Target, a co-chaperone DjlA N-terminal domain-containing protein from a Rhodospirillaceae bacterium (possibly just one domain): MRQELQELKVEIYQDGSVDADEVKTLRTVLRLYGLGEQEARLLLDINNVLSRHDRHTDFDALLVESITDYVLDDDKVLSQDKLNWLKENVFKDDRIDQNEKNIIAQIDKTAKTMPPGFGDLLRA

Starting binder, a 66-residue miniprotein: SFFPFRPFDPEDMSLSPLRKLLKILKRMKENVKKNGNSSKKRMKELDETEEEVKKFIRKLEKEENN

Computed backbone of the complex, before any changes:
């Protein structure tokens, strides 16, 4: 993971929260640097570690937008590999929080093509 | 893949986070230069974002001195 993102992660966890300014910083860094798997995992980790009271609602929007961007290609296609990635990294257990539901809904709304088995995530 | 992020919007940011962001932007520029300058588009975006952050820092510093 990039040093700049690692430092942001440390600060967020030391404070126990992510505020609106930190969301704007994350957005700026991710836009300029690009969003790969490590960046997607960072956002998911923040979502899983911090309670809803400790996360600004702008973080929720950033998370949904970023995961959707990560898993869809330039033609808005969700590949089988990225469906597998979602199952392994977003939907690891039986409990699905609201942000994770919103991620699936956003992918469903945005993608032009999805592999077989995506519909199983909608029923969760 | 490409998903349009919102344009950079420094409004409502306070001075301390903006100064941290400026440090981050400078480091990102150094890393792009070390990697052989393969992305003129990325460097241009970094330069533009850095200048916008500097503008807001100067604006807030001026307001603090009033």
């Amino acid at each position: 993971m990039r040093q700049e993102l690692q430092e942001l992660k440390v600060e967020i966890y030391q404070d126990g929260s992510v505020d609106a300014d930190e969301v704007k910083t994350l957005r700026t860094v991710l836009r300029l640097y690009g969003l790969g798997e490590q960046e997607a995992r960072l956002l998911l980790d923040i979502n899983n570690v911090l309670s809803r009271h400790d996360r600004h609602t702008d973080f929720d929007a950033l998370l949904v937008e970023s995961i959707t961007d990560y898993v869809l290609d330039d033609d808005k296609v969700l590949s089988q590999d990225k469906l597998n990635w979602l199952k392994e990294n977003v939907f690891k257990d039986d409990r699905i929080d609201q942000n994770e539901k919103n991620i699936i809904a956003q992918i469903d709304k945005t993608a032009k093509t999805m592999p077989p088995g995506f519909g199983d995530l909608l029923r969760a | 893949s490409f998903f349009p992020f919102r344009p950079f919007d420094p409004e409502d940011m306070s001075l301390s986070p903006l100064r941290k962001l400026l440090k981050i932007l400078k480091r990102m520029k150094e890393n792009v230069k070390k990697n052989g300058n393969s992305s003129k588009k990325r460097m241009k975006e970094l330069d533009e974002t850095e200048e916008e952050v500097k503008k807001f820092i100067r604006k807030l510093e001026k307001e603090e001195n009033n």

The target site is mostly helical. Acidic residues (E4, E7, E11, D21, E65, D69) and basic ones (K24, R27, R31) accompany the nonpolar surfaces of L8, T25, T28, V29, L32 and Y33. The binder has a long N-terminal loop and two helices, and initially cannot be placed reliably on the target.

Every structure and binding outcome here comes from computation, not experiment. Each step mutates the incumbent, the best design so far. Residues belong to the binder unless labelled as the target's.

## Step 1: D12G/L21F/E52Q

The mutations fall in the loop, helix 1 and helix 2, respectively, at positions with no dependable contacts. Predicted binding worsens. The variant cannot be placed either, so contacts offer no explanation, and the starting design stays.

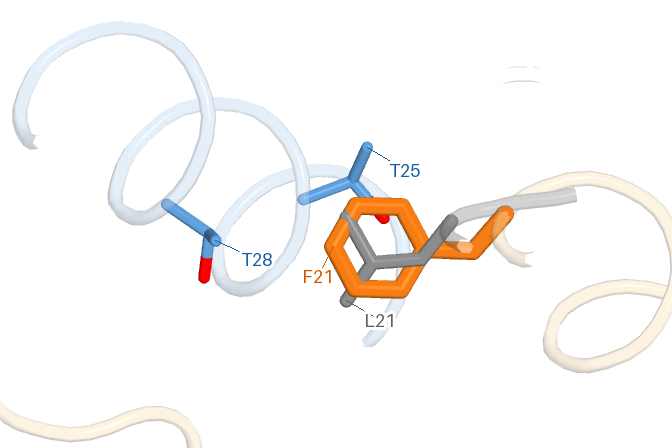
Binder L21F near target T25 and T28, with the old side chain gray, the new one orange and target residues blue. Throughout, dashed lines are the polar contacts of just the one model drawn; only those that persist from model to model count as bonds in the text.

## Step 2: F3Y/N31H

Loop residue F3 gains a hydroxyl and helix 1 residue N31 becomes a ring; neither has known partners. The substitutions reduce predicted affinity. The binding mode remains uncertain, hiding the cause, and both are dropped.

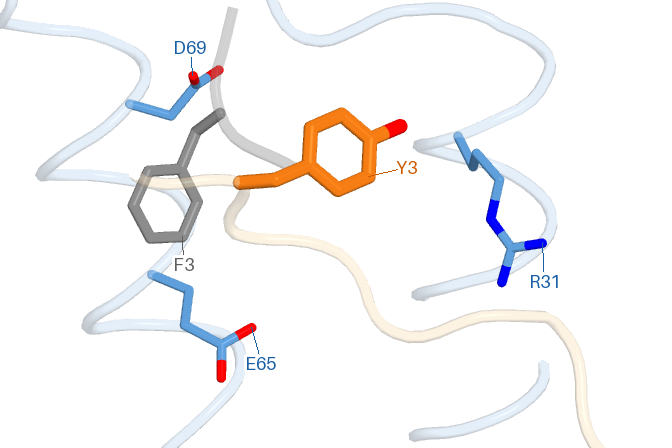
Binder F3Y with target R31, E65 and D69.

## Step 3: P17G/L60K

P17 lies in helix 1 and L60 in helix 2, again without established contacts. Modeling suggests that the binder gains a great deal of affinity, and this variant becomes the incumbent.

A credible complex now appears, with G17 grazing target D21 and K60 making no lasting contact. Removing proline's rigid ring may let helix 1 settle against the target, but the two mutations' contributions cannot be separated.

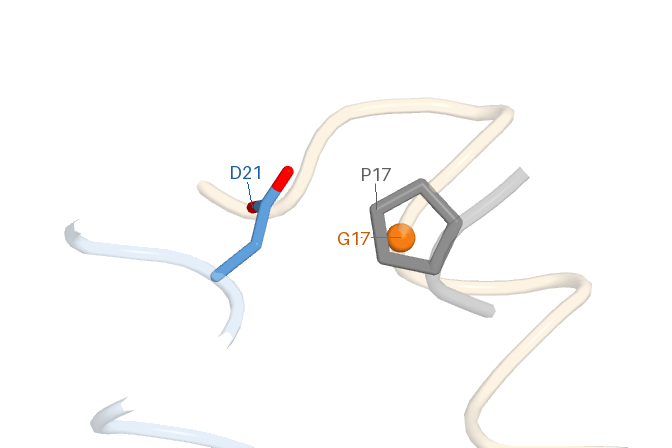
Binder P17G beside target D21.

## Step 4: F8Q/R27I/N31F

Loop residue F8 rests on target T28. In helix 1, R27 forms a salt bridge with target E7, and N31 hydrogen-bonds to target E4. Predicted binding worsens sharply, so the incumbent stands.

Q8 loses its hold, I27 only brushes target E7, and F31 lies against target Q3, E4 and E7. Offering nonpolar groups to an acidic patch is probably costly, as may be losing the ring at position 8.

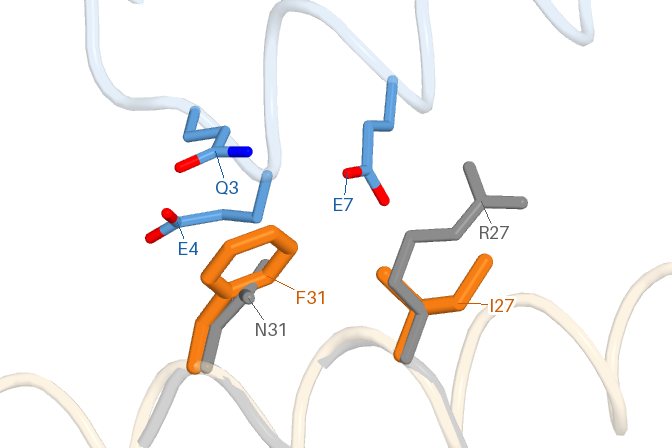
Binder N31F and R27I with target Q3, E4 and E7, the old binder overlaid on the new pose.

## Step 5: D12E/M13I/I24W

In the loop, D12 skims target D21 and K24, while M13 packs against both. I24, in helix 1, sits on target E4 and L8. The substitutions greatly reduce predicted affinity and are discarded.

No reliable complex remains. Tryptophan may be too bulky for position 24, or branched isoleucine may fit poorly where flexible methionine lay.

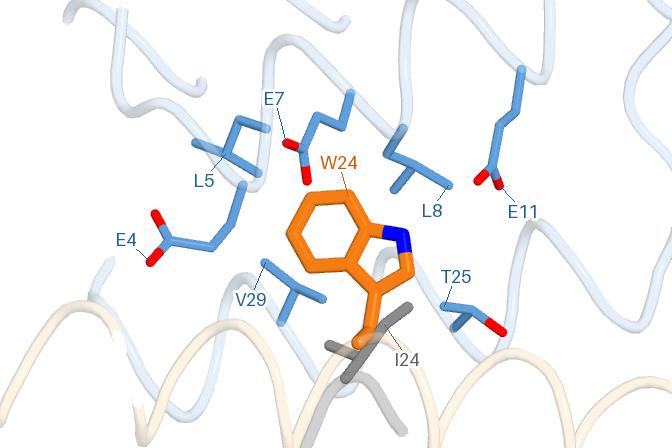
Binder I24W among target residues including E4, L8 and V29.

## Step 6: F8Y/R42K

F8 contacts target T28, and R42 in helix 2 lightly touches target L32 and Y33. The modelled binder loses affinity, leaving the incumbent in place.

The pose shifts: Y8 only grazes target K24 and T28, and D9 loses its backbone hydrogen bond to target K24. Since K42 keeps the same light contacts, the added hydroxyl is the likelier, though unproven, disturbance.

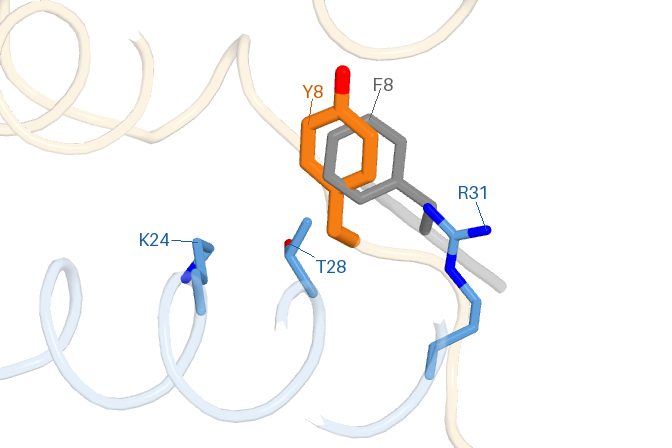
Binder F8Y with target K24, T28 and R31.

## Step 7: F5L/P7A/G17A

In the loop, F5 leans on target E65 and P7 brushes target R31; G17 just reaches target D21. Predicted binding worsens greatly, and none is kept.

L5 makes only scattered, faint contacts, and A7 no persistent ones. A17 now presses on target D21, while M13 loses that contact. The added methyl may displace the loop, which could also miss proline's stiffness or phenylalanine's ring.

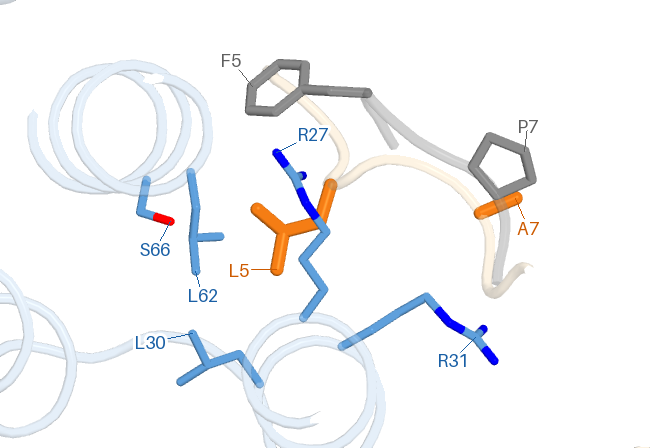
Binder F5L and P7A with target R27, L30, R31, L62 and S66, the old binder overlaid on the new pose.

## Step 8: S1Y/F3L/D9S

All three are loop positions. S1 and F3 lightly touch target D69, and D9 makes its backbone hydrogen bond to target K24. The substitutions lower predicted affinity and are rejected.

Y1 finds no stable partner, L3 skims target L30 and D69, and S9 loses the hydrogen bond. F5 also leaves target E65, suggesting a more loosely seated loop.

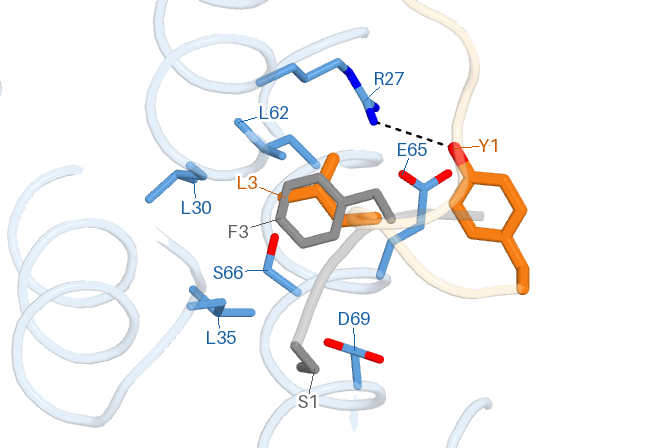
Binder F3L and S1Y near target residues including L30, E65 and D69.

## Step 9: R6Y/M13L/R27I

Loop residue R6 forms a salt bridge with target E65, despite lying against the like-charged target R27. M13 covers target D21 and K24, and binder R27 pairs with target E7. Modeling suggests a large loss of affinity, so the incumbent remains.

The variant has no dependable placement. Removing two salt bridges at once is a plausible cause, although the methionine replacement may contribute.

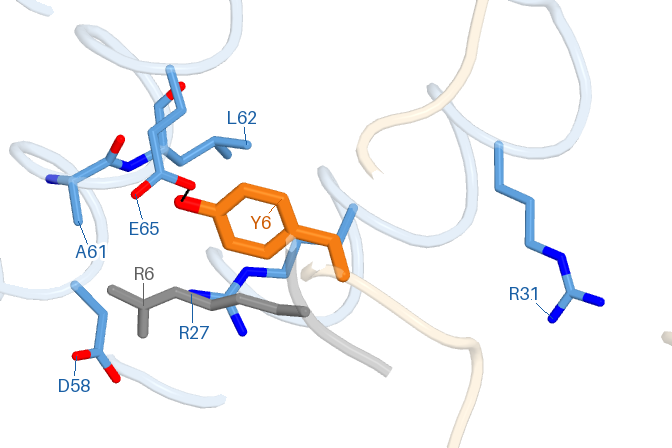
Binder R6Y near target residues including R27, R31 and E65.

## Step 10: F5R/D9E/S14K

Along the loop, F5 contacts target E65, D9 bonds to target K24, and S14 hydrogen-bonds to target D21 through both backbone and side chain. Predicted binding worsens, and the mutations are dropped.

R5 makes no consistent contact, and E9 merely grazes target K24. K14 retains the backbone bond and packs on target D21, but forms no salt bridge. Opposite charge apparently helps little without suitable geometry.

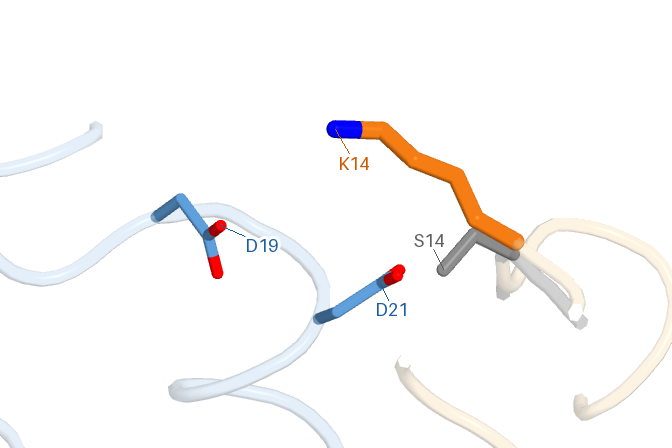
Binder S14K with target D19 and D21.

## Step 11: R6L/M13H/S14Y

These mutations replace R6, the partner of target E65, and M13 and S14, which both engage target D21. They cut predicted affinity severely and are not retained.

The complex becomes uncertain, as with the earlier replacements of M13. That implicates methionine without isolating it, since a salt-bridging arginine and a small hydrogen-bonding side chain also disappear.

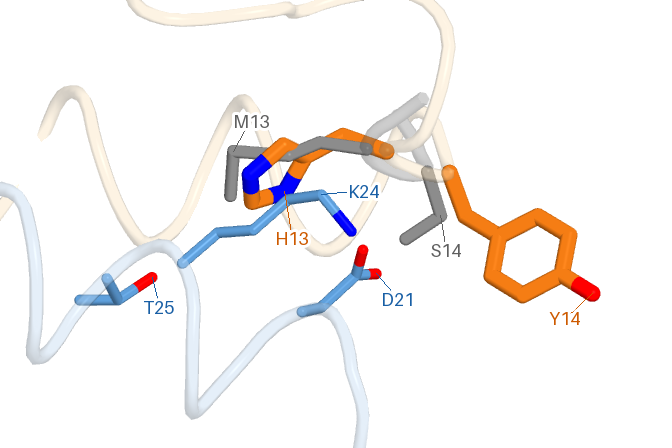
Binder M13H and S14Y with target D21, K24 and T25.

## Step 12: F3Y/T49I

F3 brushes target D69, while T49 in helix 2 rests on target L32. The modelled binder loses much of its affinity, and the incumbent holds.

Y3 still only brushes target D69, I49 reaches target T28 as well as L32, and F5 moves from target E65 to target R31. The loop rearranges, but these contacts do not explain so large a loss.

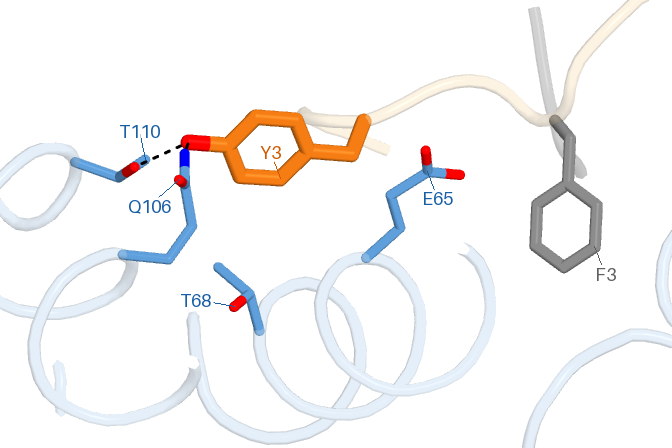
Binder F3Y with target E65, T68, Q106 and T110, the old binder overlaid on the new pose.

## Step 13: I24L/N31R/V32A

All three lie in helix 1. I24 packs against target E4 and L8, N31 hydrogen-bonds to target E4, and V32 has no regular partner. Predicted binding improves, making this the incumbent.

L24 preserves the packing and A32 grazes target Y33. Binder R31 forms salt bridges with target E4 and E7 and a hydrogen bond to target Q3. A long, positive side chain suits this acidic patch and is the likeliest contributor, though it is not tested alone.

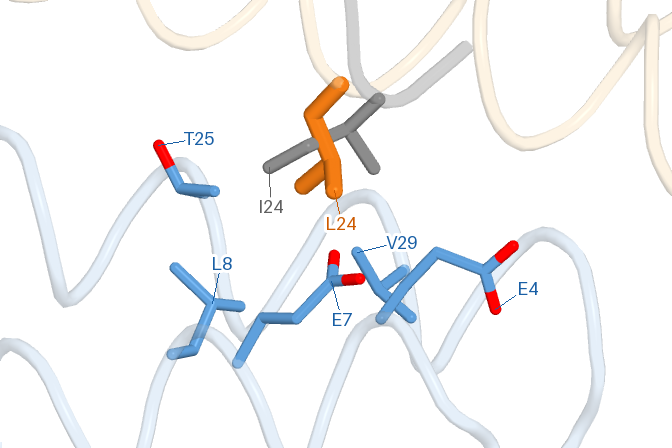
Binder I24L among target E4, E7, L8, T25 and V29.

## Step 14: S14T/L21F/N37S

S14 bonds to target D21, L21 in helix 1 lies on target T25 and T28, and loop residue N37 has no sustained contact. The substitutions reduce predicted affinity and are set aside.

T14 keeps both hydrogen bonds and adds packing, F21 touches the same threonines, and S37 remains unengaged. M28 loses contact with target L32, so a small displacement of helix 1 may be responsible.

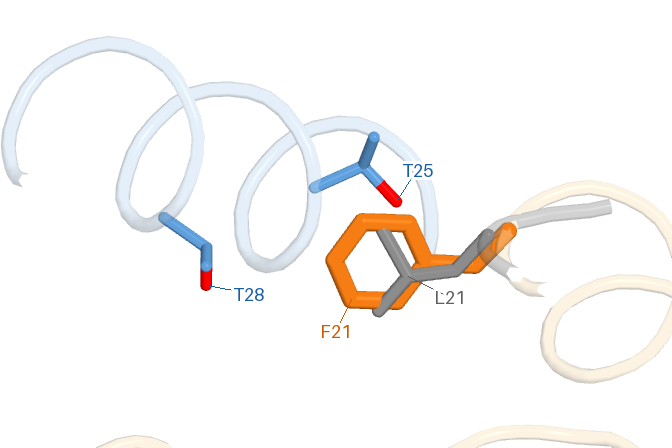
Binder L21F against target T25 and T28.

## Step 15: S1K/F3W/R31Y

S1 skims target D69 and D74. F3 now packs on target L30, L35 and D69, with a backbone hydrogen bond to the last. Binder R31 bridges target E4 and E7. Modeling suggests a steep loss of affinity, so nothing is kept.

K1 is unengaged and W3 only brushes target R27. Y31 still lies on target Q3 and E4 but cannot form salt bridges. Both the lost charge pairing and the dislodged N-terminus probably matter.

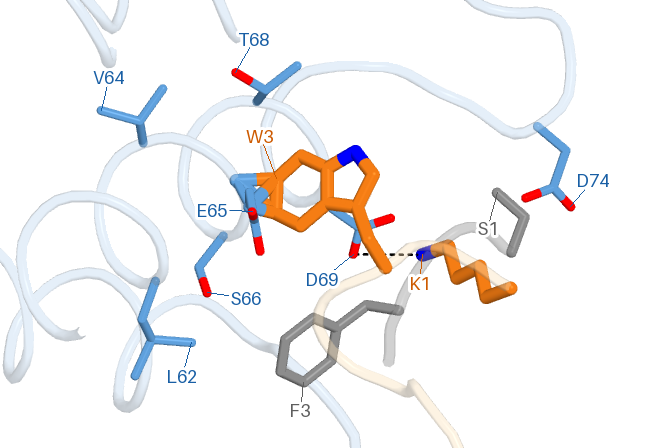
Binder F3W and S1K near target residues including E65, D69 and D74, the old binder overlaid on the new pose.

## Step 16: S14T/E45N/L46I

S14 bonds to target D21. In helix 2, E45 grazes target L32, and L46 grazes target L32 and Y33. Predicted binding improves, and all three mutations enter the incumbent.

T14 again keeps its bonds and adds packing, while N45 stays peripheral. I46 now sits firmly on target L32 and Y33, and L24 gains target V29. Closer nonpolar packing is a plausible explanation. S14T also appeared in the unsuccessful step 14, so its own value is uncertain.

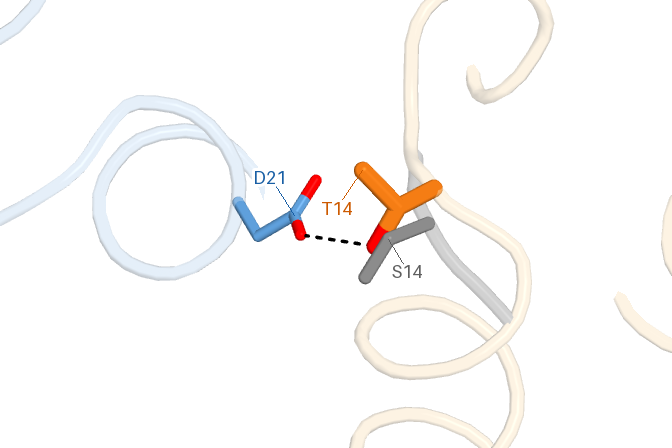
Binder S14T beside target D21.

## Step 17: D9Q/L21F/T49S

D9 bonds to target K24, L21 covers target T25 and T28, and T49 lightly touches target T28 and L32. The substitutions greatly reduce predicted affinity and are discarded. The variant cannot be placed reliably, leaving no contacts to explain why.

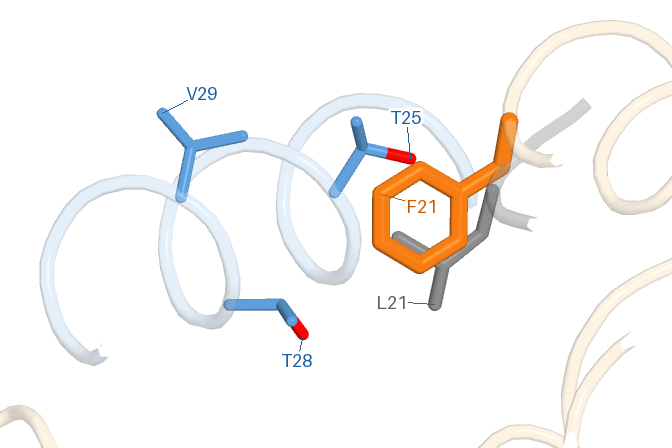
Binder L21F with target T25, T28 and V29.

## Step 18: D9Q/L21F/F56A

The same D9 and L21 mutations now accompany one at F56, a helix 2 residue with no lasting target contact. The modelled binder roughly retains its affinity, and the incumbent stays.

Q9 loses the hydrogen bond, F21 keeps both threonine contacts, and A56 is unengaged. D9Q/L21F is therefore tolerable in this setting. The contrast with step 17 points to positions 49 and 56, though the contacts do not show how.

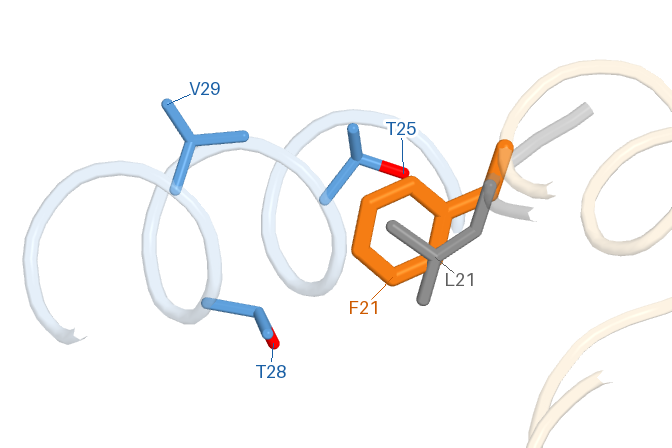
Binder L21F alongside target T25, T28 and V29.

## Step 19: F2L/F5W/T49G

In the loop, F2 brushes target K76, and F5 skims target R27, E65, S66 and D69. T49 grazes target T28 and L32. Predicted binding holds about level, so the incumbent is unchanged.

L2 packs on target L72, D74 and K76 and makes a backbone hydrogen bond to target D69. W5 rests on target L30, while G49 only brushes target L32. These gains may be offset as D9 loses its hydrogen bond and L24 leaves target E4 and V29.

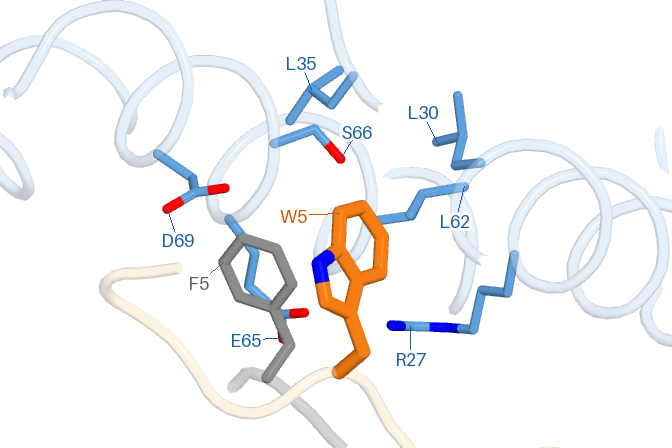
Binder F5W among target residues including L30, L62, E65 and D69.

## The resulting design

The best design comes from step 16 and carries S14T/P17G/I24L/N31R/V32A/E45N/L46I/L60K. Its interface is confidently modelled, and its predicted binding is far better than the starting binder's.

Final sequence: SFFPFRPFDPEDMTLSGLRKLLKLLKRMKERAKKNGNSSKKRMKNIDETEEEVKKFIRKKEKEENN

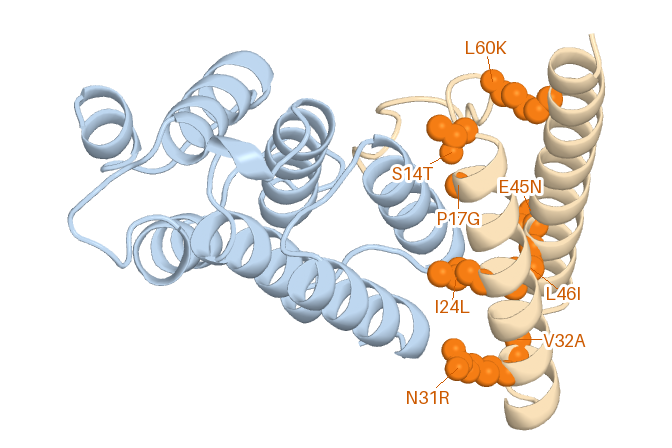
The whole final complex, with the target pale blue, the binder pale orange and side chains that differ from the start as orange spheres.

## What this target wants

The predictions favor a helix that presents both positive charge and nonpolar surface. K20, R27 and R31 pair with target E11, E7 and E4. Alongside them, medium-sized hydrophobic side chains L21, L24 and M28 cover target L8, T25, T28, V29, L32 and Y33, with I46 and R42 extending the packing from helix 2.

In the loop, the models favor phenylalanine at 8 against target T28, methionine at 13 across target D21 and K24, and a small hydroxyl side chain at 14 for target D21. They also favor keeping arginine at 6 and glycine at 17.

Avoid replacing the arginines at 6, 27 and 31 with hydrophobic or aromatic residues, or putting tryptophan at 24. Extra contacts alone do not ensure better predicted binding. Because every mutation was tried in company, these preferences remain inferences about individual positions.